Scientist: The target is a DUF3853 family protein from Flavobacteriales.

Target sequence: MNEIDLNTPIWQLTVGQFMELQNRSTSEKKYEYGIKGLAKILGCSRTKAAEIKASGIIDEAIVQNGNIIVIDKEKALQLFGKK

Starting minibinder sequence: SMARRVRRLVEALRRKYGSKMSKRDLRVYRRKLRRVARDPDRLSAEEKEELVDAAEDVFDPVEDEAEEEGDIEAFEAIEYIFDYAFYQYLKALQ

Modelled complex:
């Protein structure tokens, strides 16, 4: 049984468990994954997204777990300077 | 060693998801990967960005399938492949 307690803190989940929980929700996704996800949030190329991440400007929106980052969409847009 | 791991992951993905890969695009990607891995300091950021672009052509269809199937191992392998390409690209900007 792979049921996850909805009160589980996100930092205790594997990336796979987190993706499964988000996929089961009918609400709008609040997170994206990887540099591909960041590029989608910011509306730019993957290479530009990698530059923006490396600059540190959106670090507070990023959770890093192994090779896959998880990005808070609203926070990333706020930090990137959307007015 | 990072490039060796990338090559192993690419082969594993080809064995499982080869039907989702263009054979031509895979050949182009592997050629560019070899070039970057052999002499990374000789290539411009633009030339290294071509590795990112080639990886997109090969692995985006695979990543979509892996995500849909819940194949976390494949998804993580693809992220590692792109992280290597990003590392090389970002290093060239410095």
């Amino acid at each position: 049984m792979n049921e996850i307690d909805l009160n589980t803190p996100i930092w205790q989940l594997t990336v796979g468990q987190f993706m499964e929980l988000q996929n089961r929700s009918t609400s709008e996704k609040k997170y994206e994954y990887g540099i591909k996800g960041l590029a989608k949030i910011l509306g730019c190329s993957r290479t530009k997204a990698a530059e923006i991440k490396a600059s540190g400007i959106i670090d507070e929106a990023i959770v890093q777990n192994g090779n896959i980052i998880v990005i808070d969409k609203e926070k990333a847009l706020q930090l990137f300077g959307k007015k | 060693s990072m490039a060796r791991r990338v090559r192993r992951l690419v082969e594993a993905l080809r064995r499982k998801y080869g039907s989702k890969m263009s054979k031509r695009d895979l050949r182009v990607y592997r050629r560019k990967l070899r070039r970057v891995a052999r002499d990374p300091d000789r290539l411009s950021a633009e030339e290294k960005e071509e590795l990112v672009d080639a990886a997109e052509d090969v692995f985006d269809p695979v990543e979509d399938e892996a995500e849909e199937e819940g194949d976390i191992e494949a998804f993580e392998a693809i992220e590692y492949i792109f992280d290597y390409a990003f590392y090389q690209y970002l290093k060239a900007l410095q």

Colleague: All the structures and outcomes we discuss are a model's predictions, plausible but untested by experiment.

Scientist: What does E63R, in the binder's third helix, do?

Colleague: It is predicted to weaken binding. Binder E63 forms a salt bridge with target K36, and with arginine there the complex has no reliable arrangement. Placing a positive charge beside a lysine probably turns attraction into repulsion. The starting design remains the template, the one we build on.

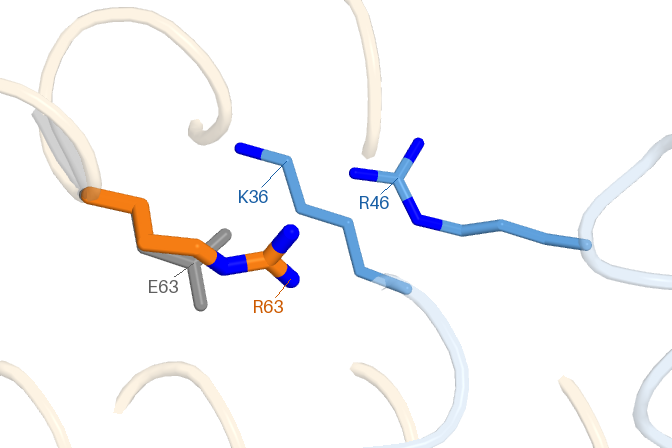
E63R overlaid on the template's pose, with the old side chain gray, the new one orange and target K36 and R46 blue. Only one of the repeated predictions is pictured each time, with dashes for its possible hydrogen bonds; the discussion ignores those that don't recur across predictions.

Scientist: And Y89N, in the fourth helix?

Colleague: Predicted binding is about unchanged, so the template stays. The tyrosine rests against target T47 and E51 and hydrogen-bonds to E51, while the shorter asparagine only grazes T47. Elsewhere, binder E63 switches its salt bridge from target K36 to R46. The contacts don't clearly explain why losing the ring is tolerated.

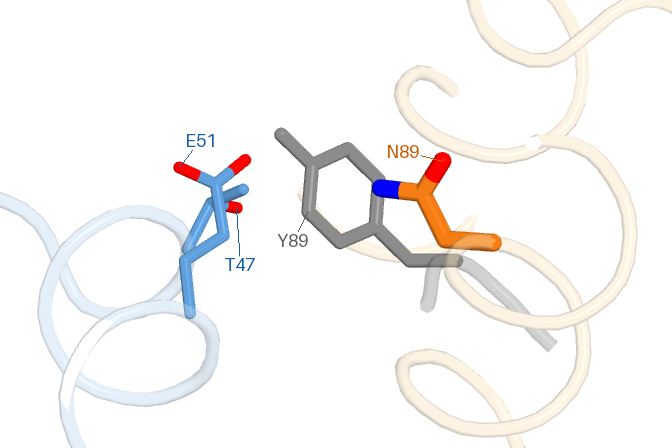
Y89N beside target T47 and E51.

Scientist: What about F75W+F86N+Y89L, all along that helix?

Colleague: This candidate underperforms badly in silico. In the template, binder F75 lies against target M19, Y33 and I68, and binder F86 against target I35, R46 and A50. The mutations enlarge one ring, swap another for a polar amide and remove the hydroxyl at binder position 89. No dependable pose emerges, and the blame can't be divided.

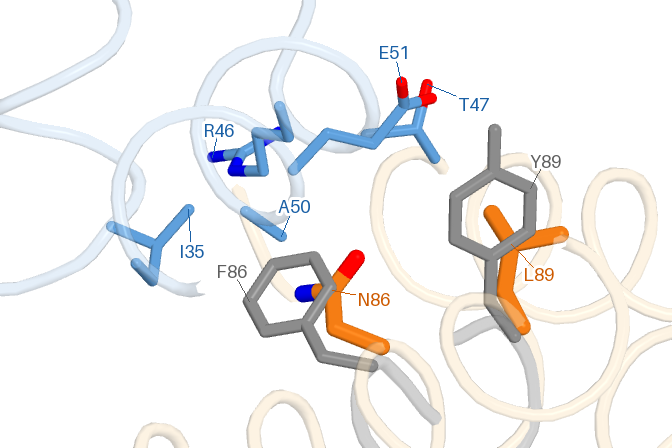
F86N and Y89L overlaid on the template's pose, with target I35, R46, T47, A50 and E51.

Scientist: How does D83Q, also in the fourth helix, fare?

Colleague: It performs on a par with the template and isn't kept. The aspartate hardly reaches N67, in a target loop, whereas the longer glutamine hydrogen-bonds to that residue's backbone. An added hydrogen bond may bring little when it replaces bonds to water.

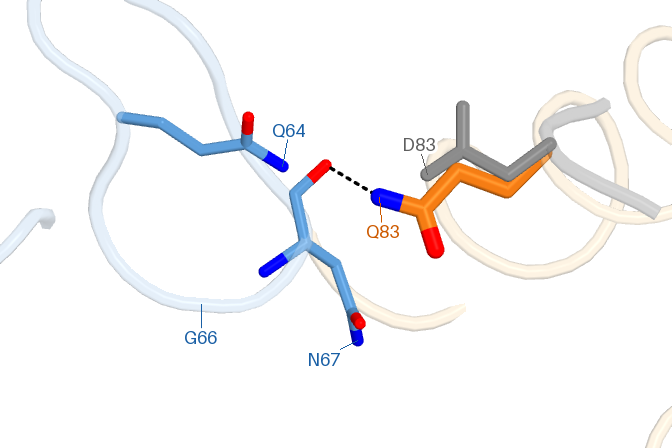
D83Q near target Q64, G66 and N67.

Scientist: What happens with F86V?

Colleague: It is predicted to strengthen binding greatly, and becomes the template. Where phenylalanine meets target I35, R46 and A50, valine touches only A50. Meanwhile binder E63 moves its salt bridge to target R46 and rests against K36. The ring may have been too bulky for this spot; the E63 shift alone is an unlikely explanation, since Y89N shows it too.

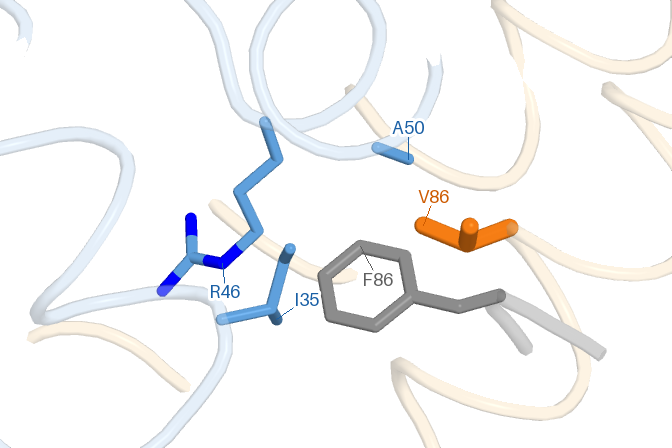
F86V facing target I35, R46 and A50.

Scientist: How about E56R+F82Y+L93M, spanning the third and fourth helices?

Colleague: Modelled binding is far weaker, so the F86V template stands. Binder E56 makes a salt bridge with target R46, binder F82 leans on the same arginine, and binder L93 meets target E51. The candidate can't be placed with confidence. An arginine facing an arginine is a plausible culprit, though none of these mutations is tested alone.

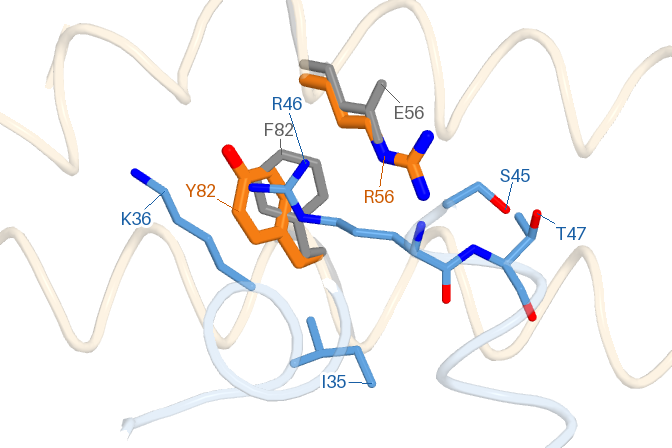
E56R and F82Y overlaid on the template's pose, with target I35, K36, S45, R46 and T47.

Scientist: What does D64Y do in the third helix?

Colleague: It underperforms by a wide margin in silico. The aspartate pairs with target K36, while the uncharged tyrosine finds no lasting partner. Binder E63 regains a salt bridge to K36, but that apparently can't replace an acid at position 64.

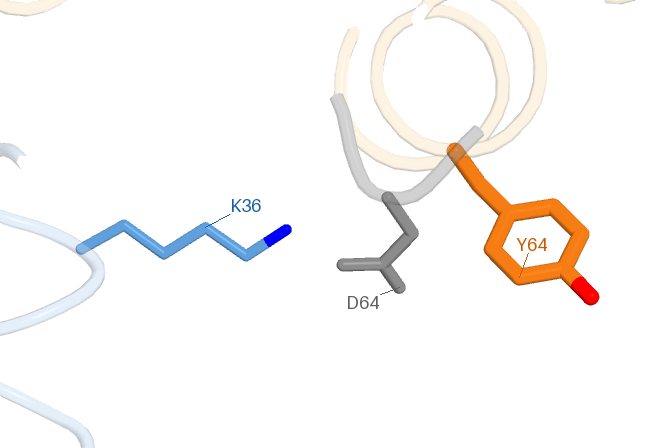
D64Y beside target K36.

Scientist: And the combination E63Y+F75E+Y89I?

Colleague: It is predicted to weaken binding severely. It removes the binder charge at 63 that pairs with target R46, puts an acid where a ring lay against target Y33 and I68, and takes away the hydroxyl bonded to target E51. Any of these could hurt, and there is no trustworthy pose to inspect.

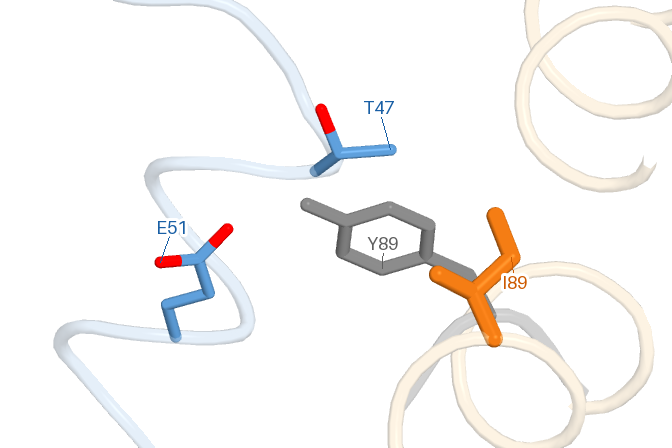
Y89I overlaid on the template's pose, with target T47 and E51.

Scientist: What about E79Q, in the fourth helix?

Colleague: It outperforms the template in silico and is carried forward with F86V. The glutamate contacts target G34 and I68 and hydrogen-bonds to the backbone of I35. Glutamine instead settles against target N67 and I68, and binder D60, E67 and I72 gain contacts with target K36, Y33 and G16, respectively. A neutral amide may be cheaper than a charge to tuck beside an isoleucine.

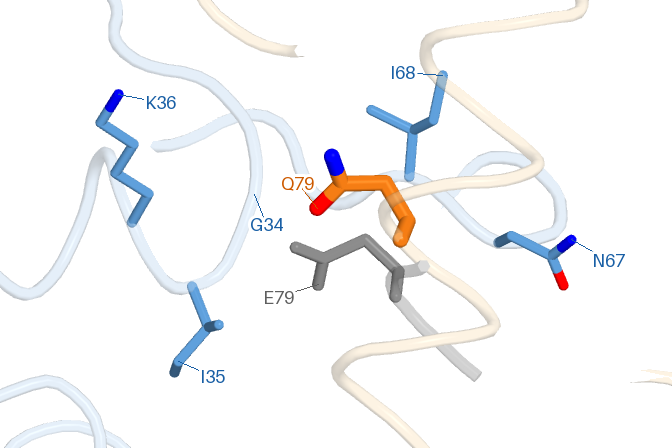
E79Q among target G34, I35, K36, N67 and I68.

Scientist: How does V52I+D64E+Q79D compare?

Colleague: It underperforms heavily in silico, with no convincing bound arrangement. Binder V52, against target R46 and T47, gets bulkier, and the acid paired with target K36 gets longer. Binder position 79 becomes shorter and charged again beside target N67 and I68. Each change looks chemically modest, but their separate costs are unknown here.

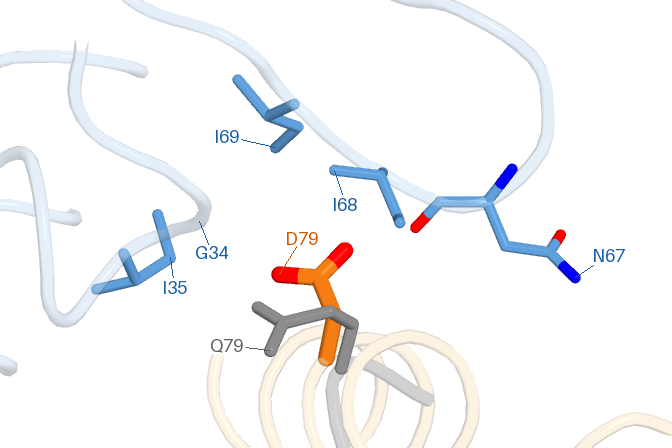
Q79D with target G34, I35, N67, I68 and I69.

Scientist: What about E67K+D83N, one in the third helix and one in the fourth?

Colleague: The pair is predicted to strengthen binding, and both join the template. Binder E67 pairs with target K29 but sits near the like-charged target E32. Lysine forms a salt bridge with E32 instead and keeps the contact with target Y33. Binder N83 adds a hydrogen bond to the backbone of target N67. Since D83Q made such a bond without benefit, I suspect the charge reversal, but neither mutation is isolated.

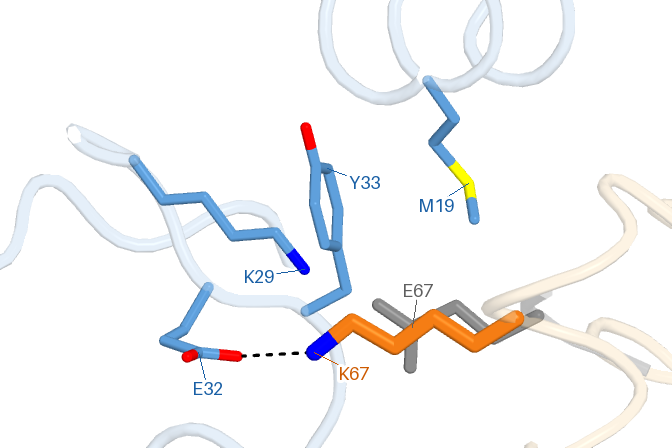
E67K with target M19, K29, E32 and Y33.

Scientist: And A12R+Y87K, in the first and fourth helices?

Colleague: Computed binding stays about level, and the mutations aren't kept. Neither position holds a steady contact with the target, before or after. Some contacts rearrange around target N67, with no evident net effect.

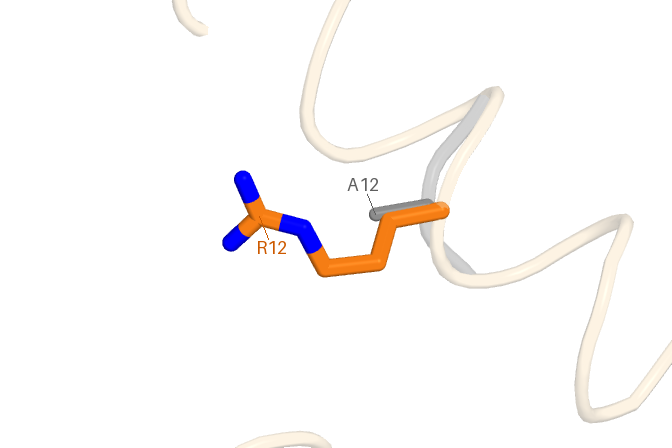
A12R, with no target residue near enough to draw.

Scientist: What does V52I do by itself?

Colleague: It underperforms the template in silico. Valine, in the third helix, fits against target R46 and T47, while isoleucine only brushes them despite being larger. Binder L90 also loses contact with target A50. The extra carbon may disturb how the helices sit together.

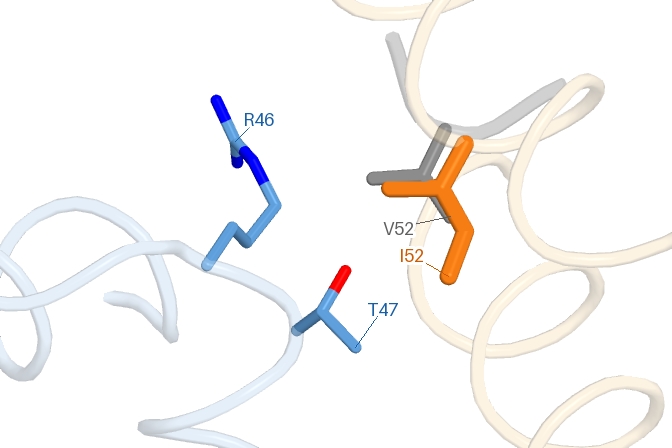
V52I beside target R46 and T47.

Scientist: How about Y89K?

Colleague: Binding is expected to weaken sharply. Lysine still touches target T47, but loses the tyrosine's contact and hydrogen bond with target E51 and forms no salt bridge in return. Binder E49 and V52 also lose their packing against target T47. Asparagine was tolerated here on an earlier template, so this wider disturbance may matter more than the missing hydrogen bond.

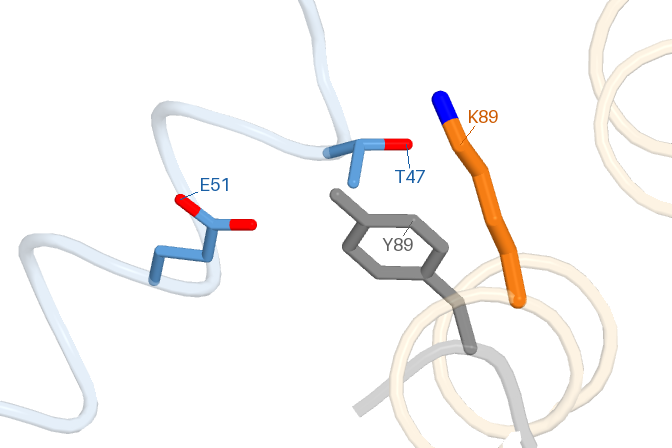
Y89K beside target T47 and E51.

Scientist: What comes of D64H+I72R+V86E?

Colleague: That candidate falls far below the template in silico and has no well-defined pose. It removes the acid paired with target K36 and puts charges in place of hydrophobic side chains touching target G16 and A50. This fits the D64Y result, although all three mutations could contribute.

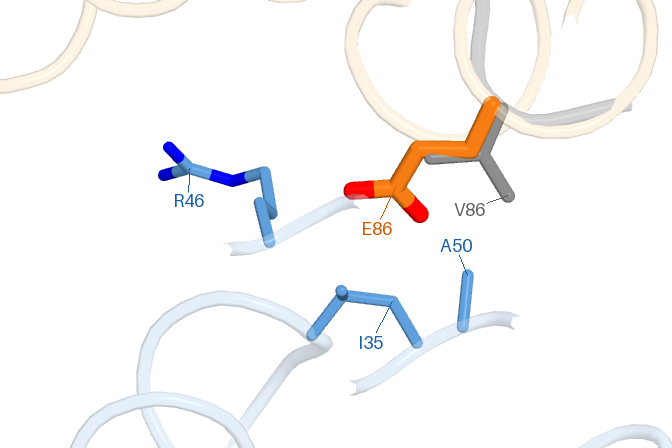
V86E overlaid on the template's pose, with target I35, R46 and A50.

Scientist: And L90F, near the end of the fourth helix?

Colleague: It is predicted to weaken binding substantially. Leucine contacts target A50 and E51, and phenylalanine keeps both while also reaching A54. However, binder L93 loses touch with target E51, and binder D60 loses a salt bridge to target K36. The larger ring may gain its contact by nudging the rest of the binder out of place.

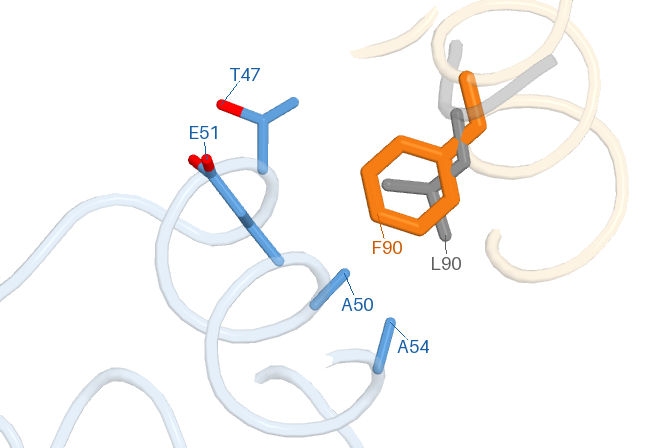
L90F with target T47, A50, E51 and A54.

Scientist: What about K23E+V58A+V86L, in the second, third and fourth helices?

Colleague: It outperforms the template in silico and replaces it. Binder positions 23 and 58 have no sustained target contact in either form. At 86, valine touches only target A50, while leucine also reaches I35 and T47. Leucine may fill this space without the rigid bulk of phenylalanine, though effects from the other two mutations can't be excluded.

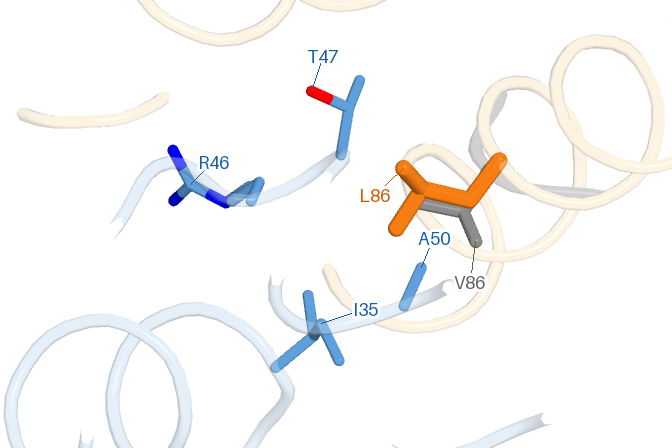
V86L with target I35, R46, T47 and A50.

Scientist: Which design comes out best overall?

Colleague: That last candidate, which carries K23E+V58A+E67K+E79Q+D83N+F86L relative to the start. It far outperforms the starting design in silico, and its interface is modelled with confidence.

Final sequence: SMARRVRRLVEALRRKYGSKMSERDLRVYRRKLRRVARDPDRLSAEEKEELVDAAEDAFDPVEDEAKEEGDIEAFEAIQYIFNYALYQYLKALQ

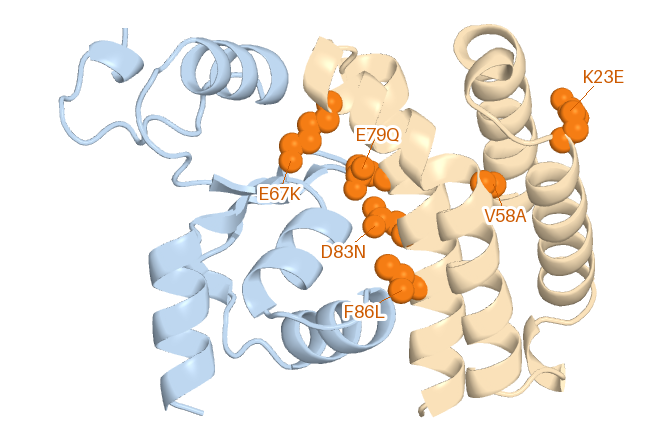
The final complex, with the target pale blue, the binder pale orange and side chains that differ from the start as orange spheres.

Scientist: So what does this target want from a binder?

Colleague: The predictions favor a third helix that matches the target's charges. Binder E56, D60 and E63 pair with target R46, and binder D64 with target K36. At binder position 67, a lysine appears to suit target E32. Earlier in that helix, binder E49 and a compact V52 hold target T47.

On the fourth helix, they favor hydrophobic side chains of the proper size, especially valine or leucine at 86, facing target A50. Binder I72 covers target G16 and M19, binder F75 meets target Y33 and I68, and binder F82 rests on target R46. Binder Y89, L90 and L93 gather around target E51. Near target N67 and I68, neutral amides fit, with clearer evidence for binder Q79 than for N83.

The predictions argue against positive charges facing target K36 and R46, losing the acid at binder position 64, lysine at 89, and extra bulk at 52 or 90. Polar side chains at 86 also look unfavorable, though that evidence comes only from combined mutations.